Student: The target is a (2Fe-2S) ferredoxin domain-containing protein from Bacillota, with this sequence: MSNRPFRISIRFCGGCNPRIDRRRIAAEMKDCLVKSGYVVIYNSLNADFIIYLSGCTANCARRYSGSSTPAAVIAANTLDAVVVAEEQLGMQAIKKVRDSIGKLEKPLSS

The starting minibinder is: SPEAMRAAAEFSGDMEAAELALDQGDKLLMREPLSNLRDVRRRLLRNGMFHKARRARRMIRRLERALQ

Backbone model:
């Protein structure tokens, strides 16, 4: 109980023509992340990792992002501009979260 | 205007997050969308986007009721 749990933000980008079921994908990611011990929040920039969730290829998250926070960008049927089957988008984004958090948990000294 | 376009995009995202939080019945997930919607509603009003501002107000009321 000594460590603050990592905070993962799922942030919706609106106004785009949806090509994926963002609400279903977000709910699946939230359930998996909470089960893994992370704190999940919606639409916050105050997090250790941000999953941007856009429904189209136009990535509106890049229009508003100036944050250095580690991120995964789901836009339409892509993850970080790589085409991914819709049913795999959530798990691939979670994999990126786990890989990123693993680096943060390493001792600061090499 | 750029500010109006930004407010509209934020409104759409915040409405989606609010709908999901309400559907899940998770009060902790409602707090940030509620705060965001209050801010974006003021910006929508300042930009004359009254249709969206009315929708934001209705969602704010839904969130407030769910948090009581």
């Amino acid at each position: 109980m000594s460590n603050r749990p990592f905070r993962i933000s799922i942030r919706f980008c609106g106004g785009c023509n949806p090509r994926i079921d963002r609400r279903r994908i977000a709910a699946e990611m939230k359930d998996c992340l909470v089960k893994s011990g992370y704190v999940v929040i919606y639409n916050s920039l105050n997090a250790d990792f941000i999953i941007y969730l856009s429904g189209c290829t136009a990535n509106c998250a890049r229009r508003y992002s100036g944050s250095s926070t580690p991120a995964a960008v789901i836009a339409a049927n892509t993850l970080d501009a790589v085409v991914v089957a819709e049913e795999q988008l959530g798990m691939q984004a979670i994999k990126k979260v786990r890989d990123s958090i693993g680096k943060l948990e390493k001792p600061l000294s090499s | 205007s750029p500010e109006a376009m930004r407010a509209a995009a934020e409104f759409s995202g915040d409405m989606e997050a609010a709908e999901l939080a309400l559907d899940q019945g998770d009060k902790l997930l409602m707090r940030e969308p509620l705060s965001n919607l209050r801010d974006v509603r003021r910006r929508l009003l300042r930009n004359g986007m009254f249709h969206k501002a009315r929708r934001a107000r209705r969602m704010i009321r839904r969130l407030e009721r769910a948090l009581q």

Tutor: None of these binders has been made or tested, so every structure and outcome is a prediction.

Student: What does Asp14Thr/Gln24Glu do in the first round?

Tutor: It is predicted to weaken binding. In the binder's first helix, Asp14 hydrogen-bonds to target Asn43, and Gln24 to target Tyr42. The variant has no reliable docked structure, and either change could be responsible. The starting sequence remains the working design.

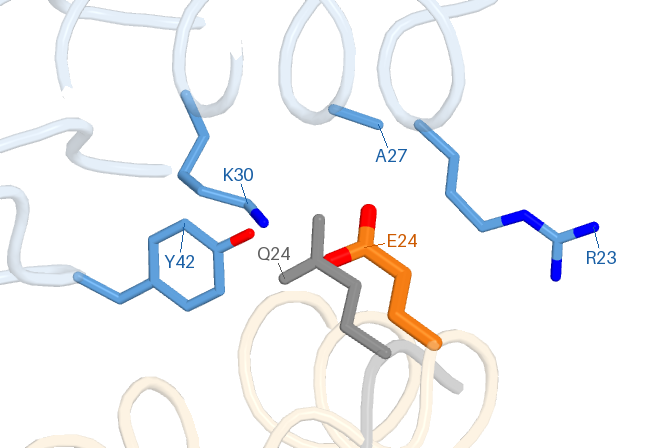
Gln24Glu near target Tyr42 and Lys30, with the old side chain gray, the new one orange and target residues blue. In every panel, a dashed line is a polar contact in that particular model; the text follows the consensus of the predictions, so the two can differ.

Student: What about Leu28Glu, in the second helix?

Tutor: Predicted affinity is higher, and the change is kept. Neither side chain holds a steady contact with the target, but binder Asp23 gains a salt bridge to target Arg23. The benefit may be indirect, perhaps through overall charge, since this face of the target is rich in arginine.

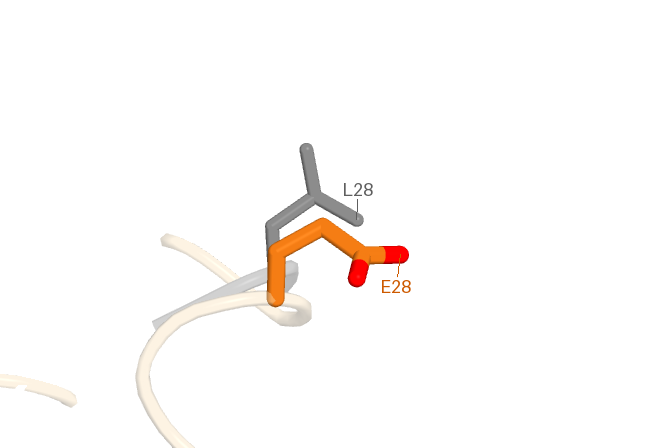
Leu28Glu, with no target residue near enough to draw.

Student: And Asp14Asn?

Tutor: That ranks better and joins the working design. Both side chains hydrogen-bond to target Asn43, so the contacts alone don't explain the gain. A neutral amide can donate as well as accept hydrogen bonds, which may suit this partner.

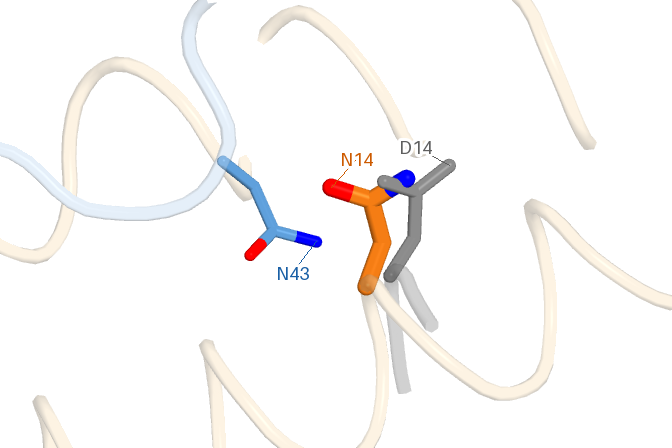
Asp14Asn beside target Asn43.

Student: How does Gly13Ser/Pro33Val fare?

Tutor: It ranks far worse and is dropped. Binder Gly13 makes a backbone hydrogen bond to target Asn43, while Pro33, in the second helix, grazes target Tyr42. With both replaced, the binder cannot be placed with confidence, and this round cannot separate their effects.

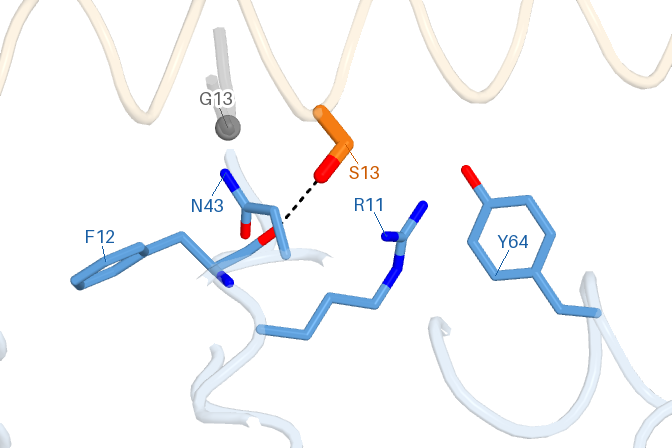
Gly13Ser near target Arg11, Phe12, Asn43 and Tyr64.

Student: What happens with Asp26Ser, in the loop after the first helix?

Tutor: It is predicted to be tolerated, without a gain, so Asp26 stays. Serine gives up the salt bridge to target Lys30 and finds no lasting replacement. That bridge apparently contributes little, as is common for charge pairs exposed to water.

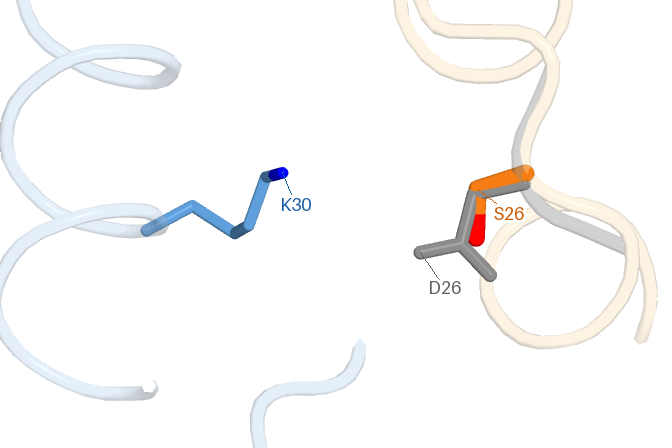
Asp26Ser beside target Lys30.

Student: And Glu32Leu?

Tutor: Predicted affinity is much lower, so it is set aside. From the second helix, Glu32 lies against target Ser44 and hydrogen-bonds to it. Leucine's side chain cannot make that bond, which may be why no dependable binding arrangement emerges.

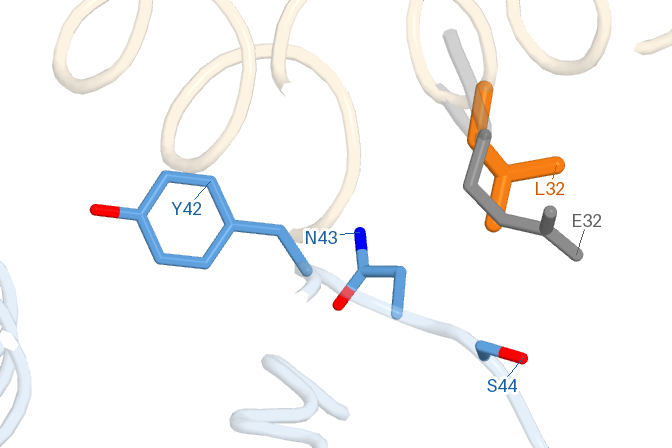
Glu32Leu near target Tyr42, Asn43 and Ser44.

Student: What does Glu10Met do?

Tutor: It is predicted to be very damaging and is not kept. Glu10, in the first helix, only brushes target Tyr64, and methionine makes no steady contact. Binder Glu16 even gains a salt bridge to target Arg22. These contacts don't account for the drop, though losing a negative charge near a basic surface might matter.

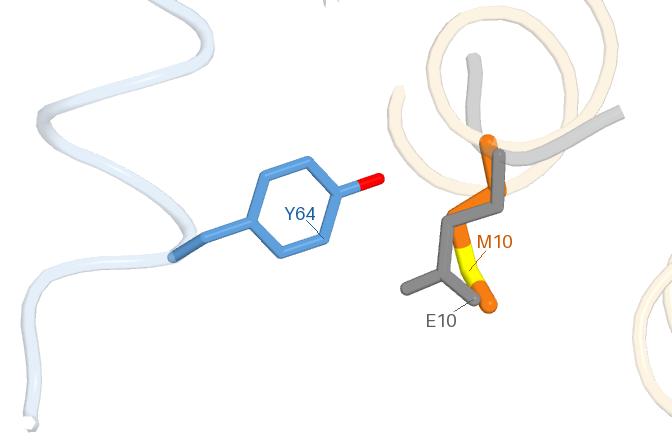
Glu10Met beside target Tyr64.

Student: How about Arg6Glu, early in that helix?

Tutor: This is predicted to be advantageous and is carried forward. In the working design Arg6 has no stable partner, whereas glutamate lightly touches target Arg63. Binder Glu16 stops packing against target Arg23, but trading a positive charge for a negative one near Arg63 plausibly outweighs that.

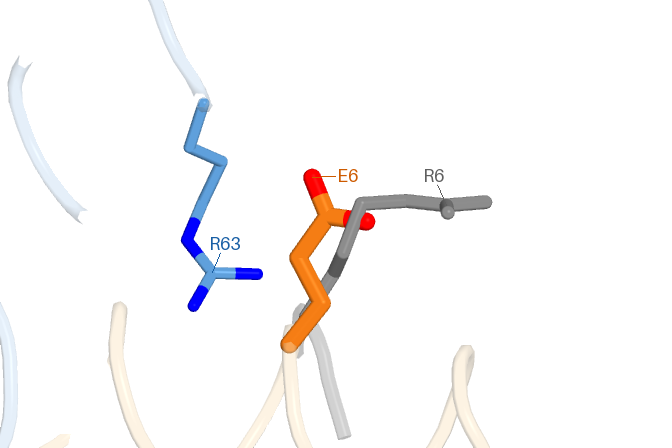
Arg6Glu beside target Arg63.

Student: What comes of Ala21Met/Glu32Ser?

Tutor: The pair ranks far worse and is discarded. Binder Ala21 rests against target Tyr42, and Glu32 hydrogen-bonds to target Ser44. One side chain grows, the other shrinks, and the complex becomes too uncertain to show which is at fault.

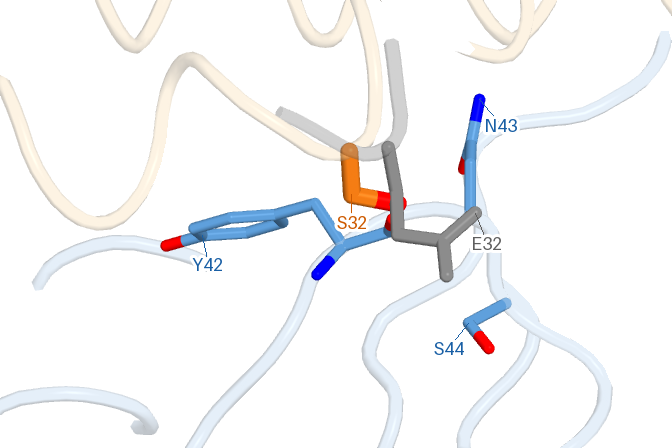
Glu32Ser near target Tyr42, Asn43 and Ser44.

Student: And Leu29Ser?

Tutor: It is predicted to weaken binding, so leucine stays. From the second helix, Leu29 packs against target Lys30, Ile41 and Tyr42, while serine reaches only Tyr42. Binder Gln24 gains a hydrogen bond to Lys30 but no longer packs on Tyr42. The lost nonpolar contact is the likely cost.

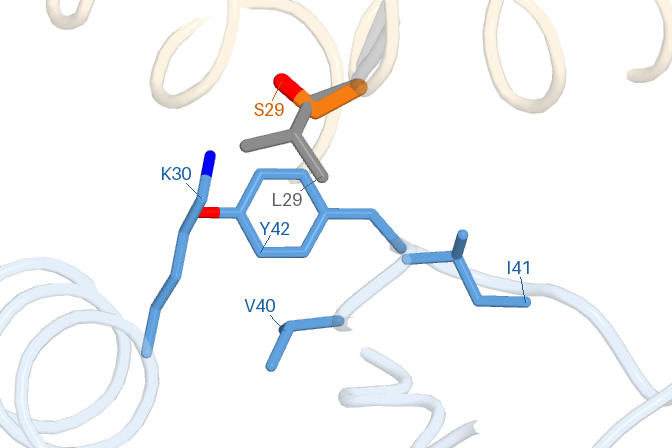
Leu29Ser near target Lys30, Val40, Ile41 and Tyr42.

Student: What about Ala21Met alone?

Tutor: Predicted affinity falls sharply, and the change is rejected. Alanine fits against target Tyr42, but methionine yields no trustworthy complex, suggesting there is room for only a small side chain. This change could explain the earlier result with Glu32Ser, whose own effect remains unknown.

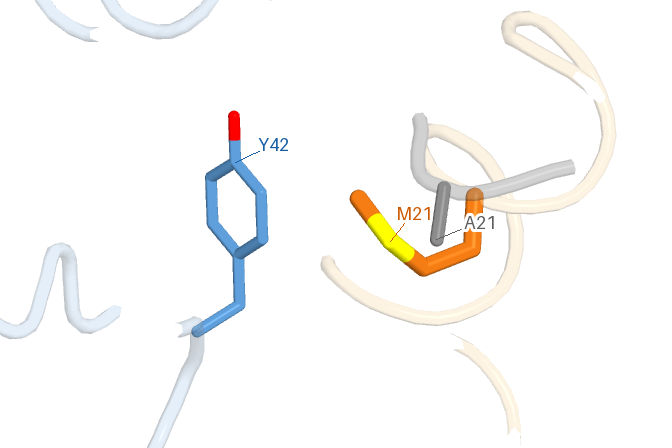
Ala21Met beside target Tyr42.

Student: How does Leu29Gln do?

Tutor: It ranks far worse, so the working design stands. Glutamine keeps leucine's contacts with target Lys30, Ile41 and Tyr42, and adds hydrogen bonds to the backbone of Val40 and Tyr42. However, binder Glu32 loses its hydrogen bond to target Ser44. Taken with the serine result, this suggests the site prefers a nonpolar side chain, even over extra hydrogen bonds.

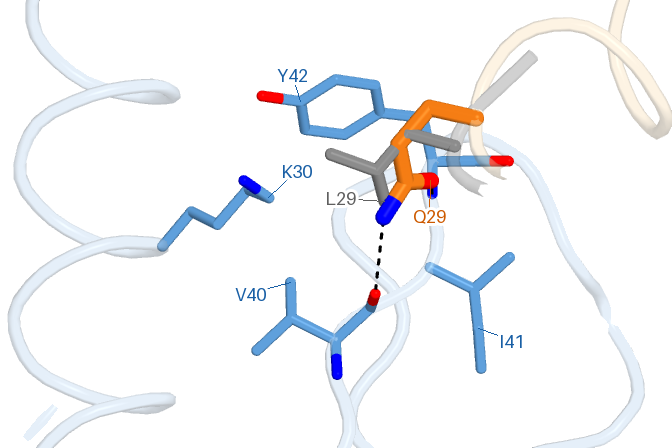
Leu29Gln near target Lys30, Val40, Ile41 and Tyr42.

Student: And Gln24Lys?

Tutor: That is predicted to weaken binding greatly and is dropped. Gln24 both packs against and hydrogen-bonds to target Tyr42, whereas lysine only skims target Ala27. Binder Ala17 also shifts from target Asn43 to Tyr42. Losing glutamine's hold on the tyrosine probably hurts, as may adding positive charge near target Lys30.

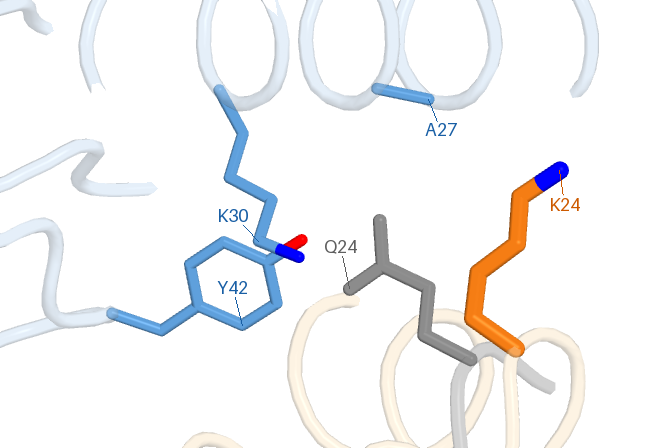
Gln24Lys near target Ala27, Lys30 and Tyr42.

Student: What does Gly13Ser/Glu19Asp do?

Tutor: It is predicted to strengthen binding, and both changes are kept. Binder Ser13 retains the backbone hydrogen bond to target Asn43, adds another to that residue, and bonds to the backbone of target Phe12. Along the same helix, Asp19 forms a salt bridge with target Arg23, which Glu19 merely lay against.

Binder Glu16 switches its salt bridge from Arg23 to Arg22, Ala17 moves from Asn43 onto Phe12 and Tyr42, and Gln24 loses its packing on Tyr42. Neither change can be credited alone. Serine evidently can fit here, which casts suspicion on Pro33Val in the earlier pair, though the surrounding sequence now differs.

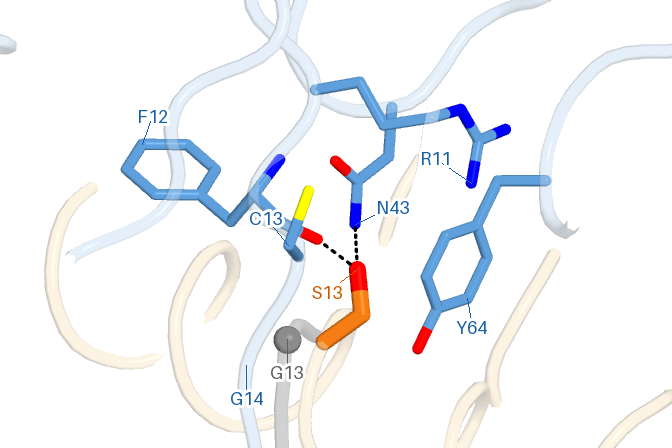
Gly13Ser near target Arg11, Phe12, Asn43 and Tyr64.

Student: What about Glu16Arg/Asp19Ser?

Tutor: Predicted affinity is lower, so both acids stay. Binder Arg16 still packs on target Phe12, but puts a positive charge beside target Arg22, where glutamate had a salt bridge. Ser19 offers target Arg23 a hydrogen bond in place of another salt bridge. Poorer charge matching is the likely cause, though each change's share is unknown.

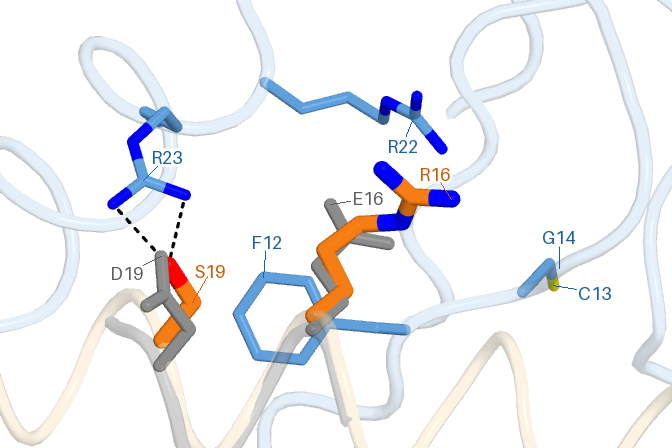
Glu16Arg/Asp19Ser near target Phe12, Arg22 and Arg23.

Student: And Ala17Tyr?

Tutor: It is predicted to be highly damaging and is left out. Like alanine, tyrosine packs on target Phe12 and Tyr42, and it also reaches Asn43. Binder Glu6 gains a salt bridge to target Arg63, but Ser13 loses its backbone hydrogen bond to Asn43, Asn14 loses its bond there too, and Leu20 leaves target Arg23. The bulky ring probably pushes the helix out of position.

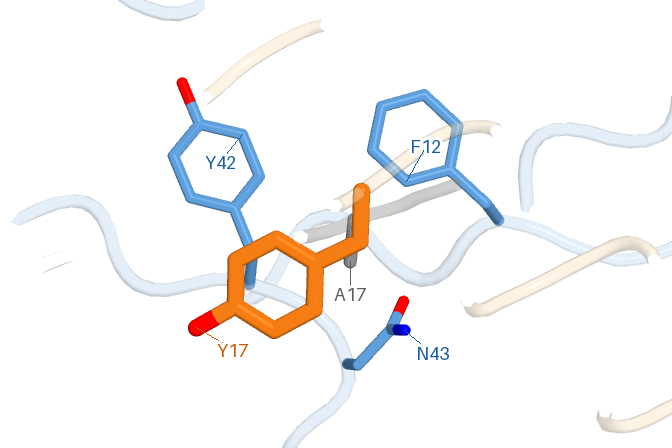
Ala17Tyr near target Phe12, Tyr42 and Asn43.

Student: Which design is best overall?

Tutor: The one carrying Arg6Glu/Gly13Ser/Asp14Asn/Glu19Asp/Leu28Glu. It ranks far better than the start and has a confidently predicted interface: SPEAMEAAAEFSSNMEAADLALDQGDKELMREPLSNLRDVRRRLLRNGMFHKARRARRMIRRLERALQ

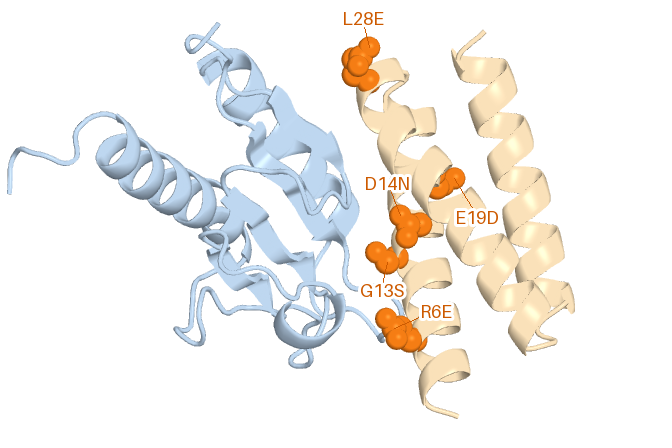
The final complex, with the target pale blue, the binder pale orange and side chains that differ from the start as orange spheres.

Student: So what does this target want from a binder?

Tutor: The predictions favor close nonpolar packing around target Phe12, Ile41 and Tyr42, supplied by small alanines at binder positions 17 and 21 and leucines at 20 and 29. Around that core they favor hydrogen bonds: binder Ser13, Asn14 and Asn36 to target Asn43, and Gln24 to Tyr42, with Glu32 against Ser44. Leu20 and Asn36 were never varied, so their roles rest on contacts alone.

They also favor acids facing the target's arginines: binder Glu10 at Arg11, Glu16 at Arg22, Asp19 and Asp23 at Arg23, and Glu6 toward Arg63. The loop's bridge to target Lys30 appears dispensable. In the binder, they argue against bulk at 17 or 21, polar side chains at 29, nonpolar replacements for Glu10 or Glu32, and positive charge at 6, 24 and probably 16.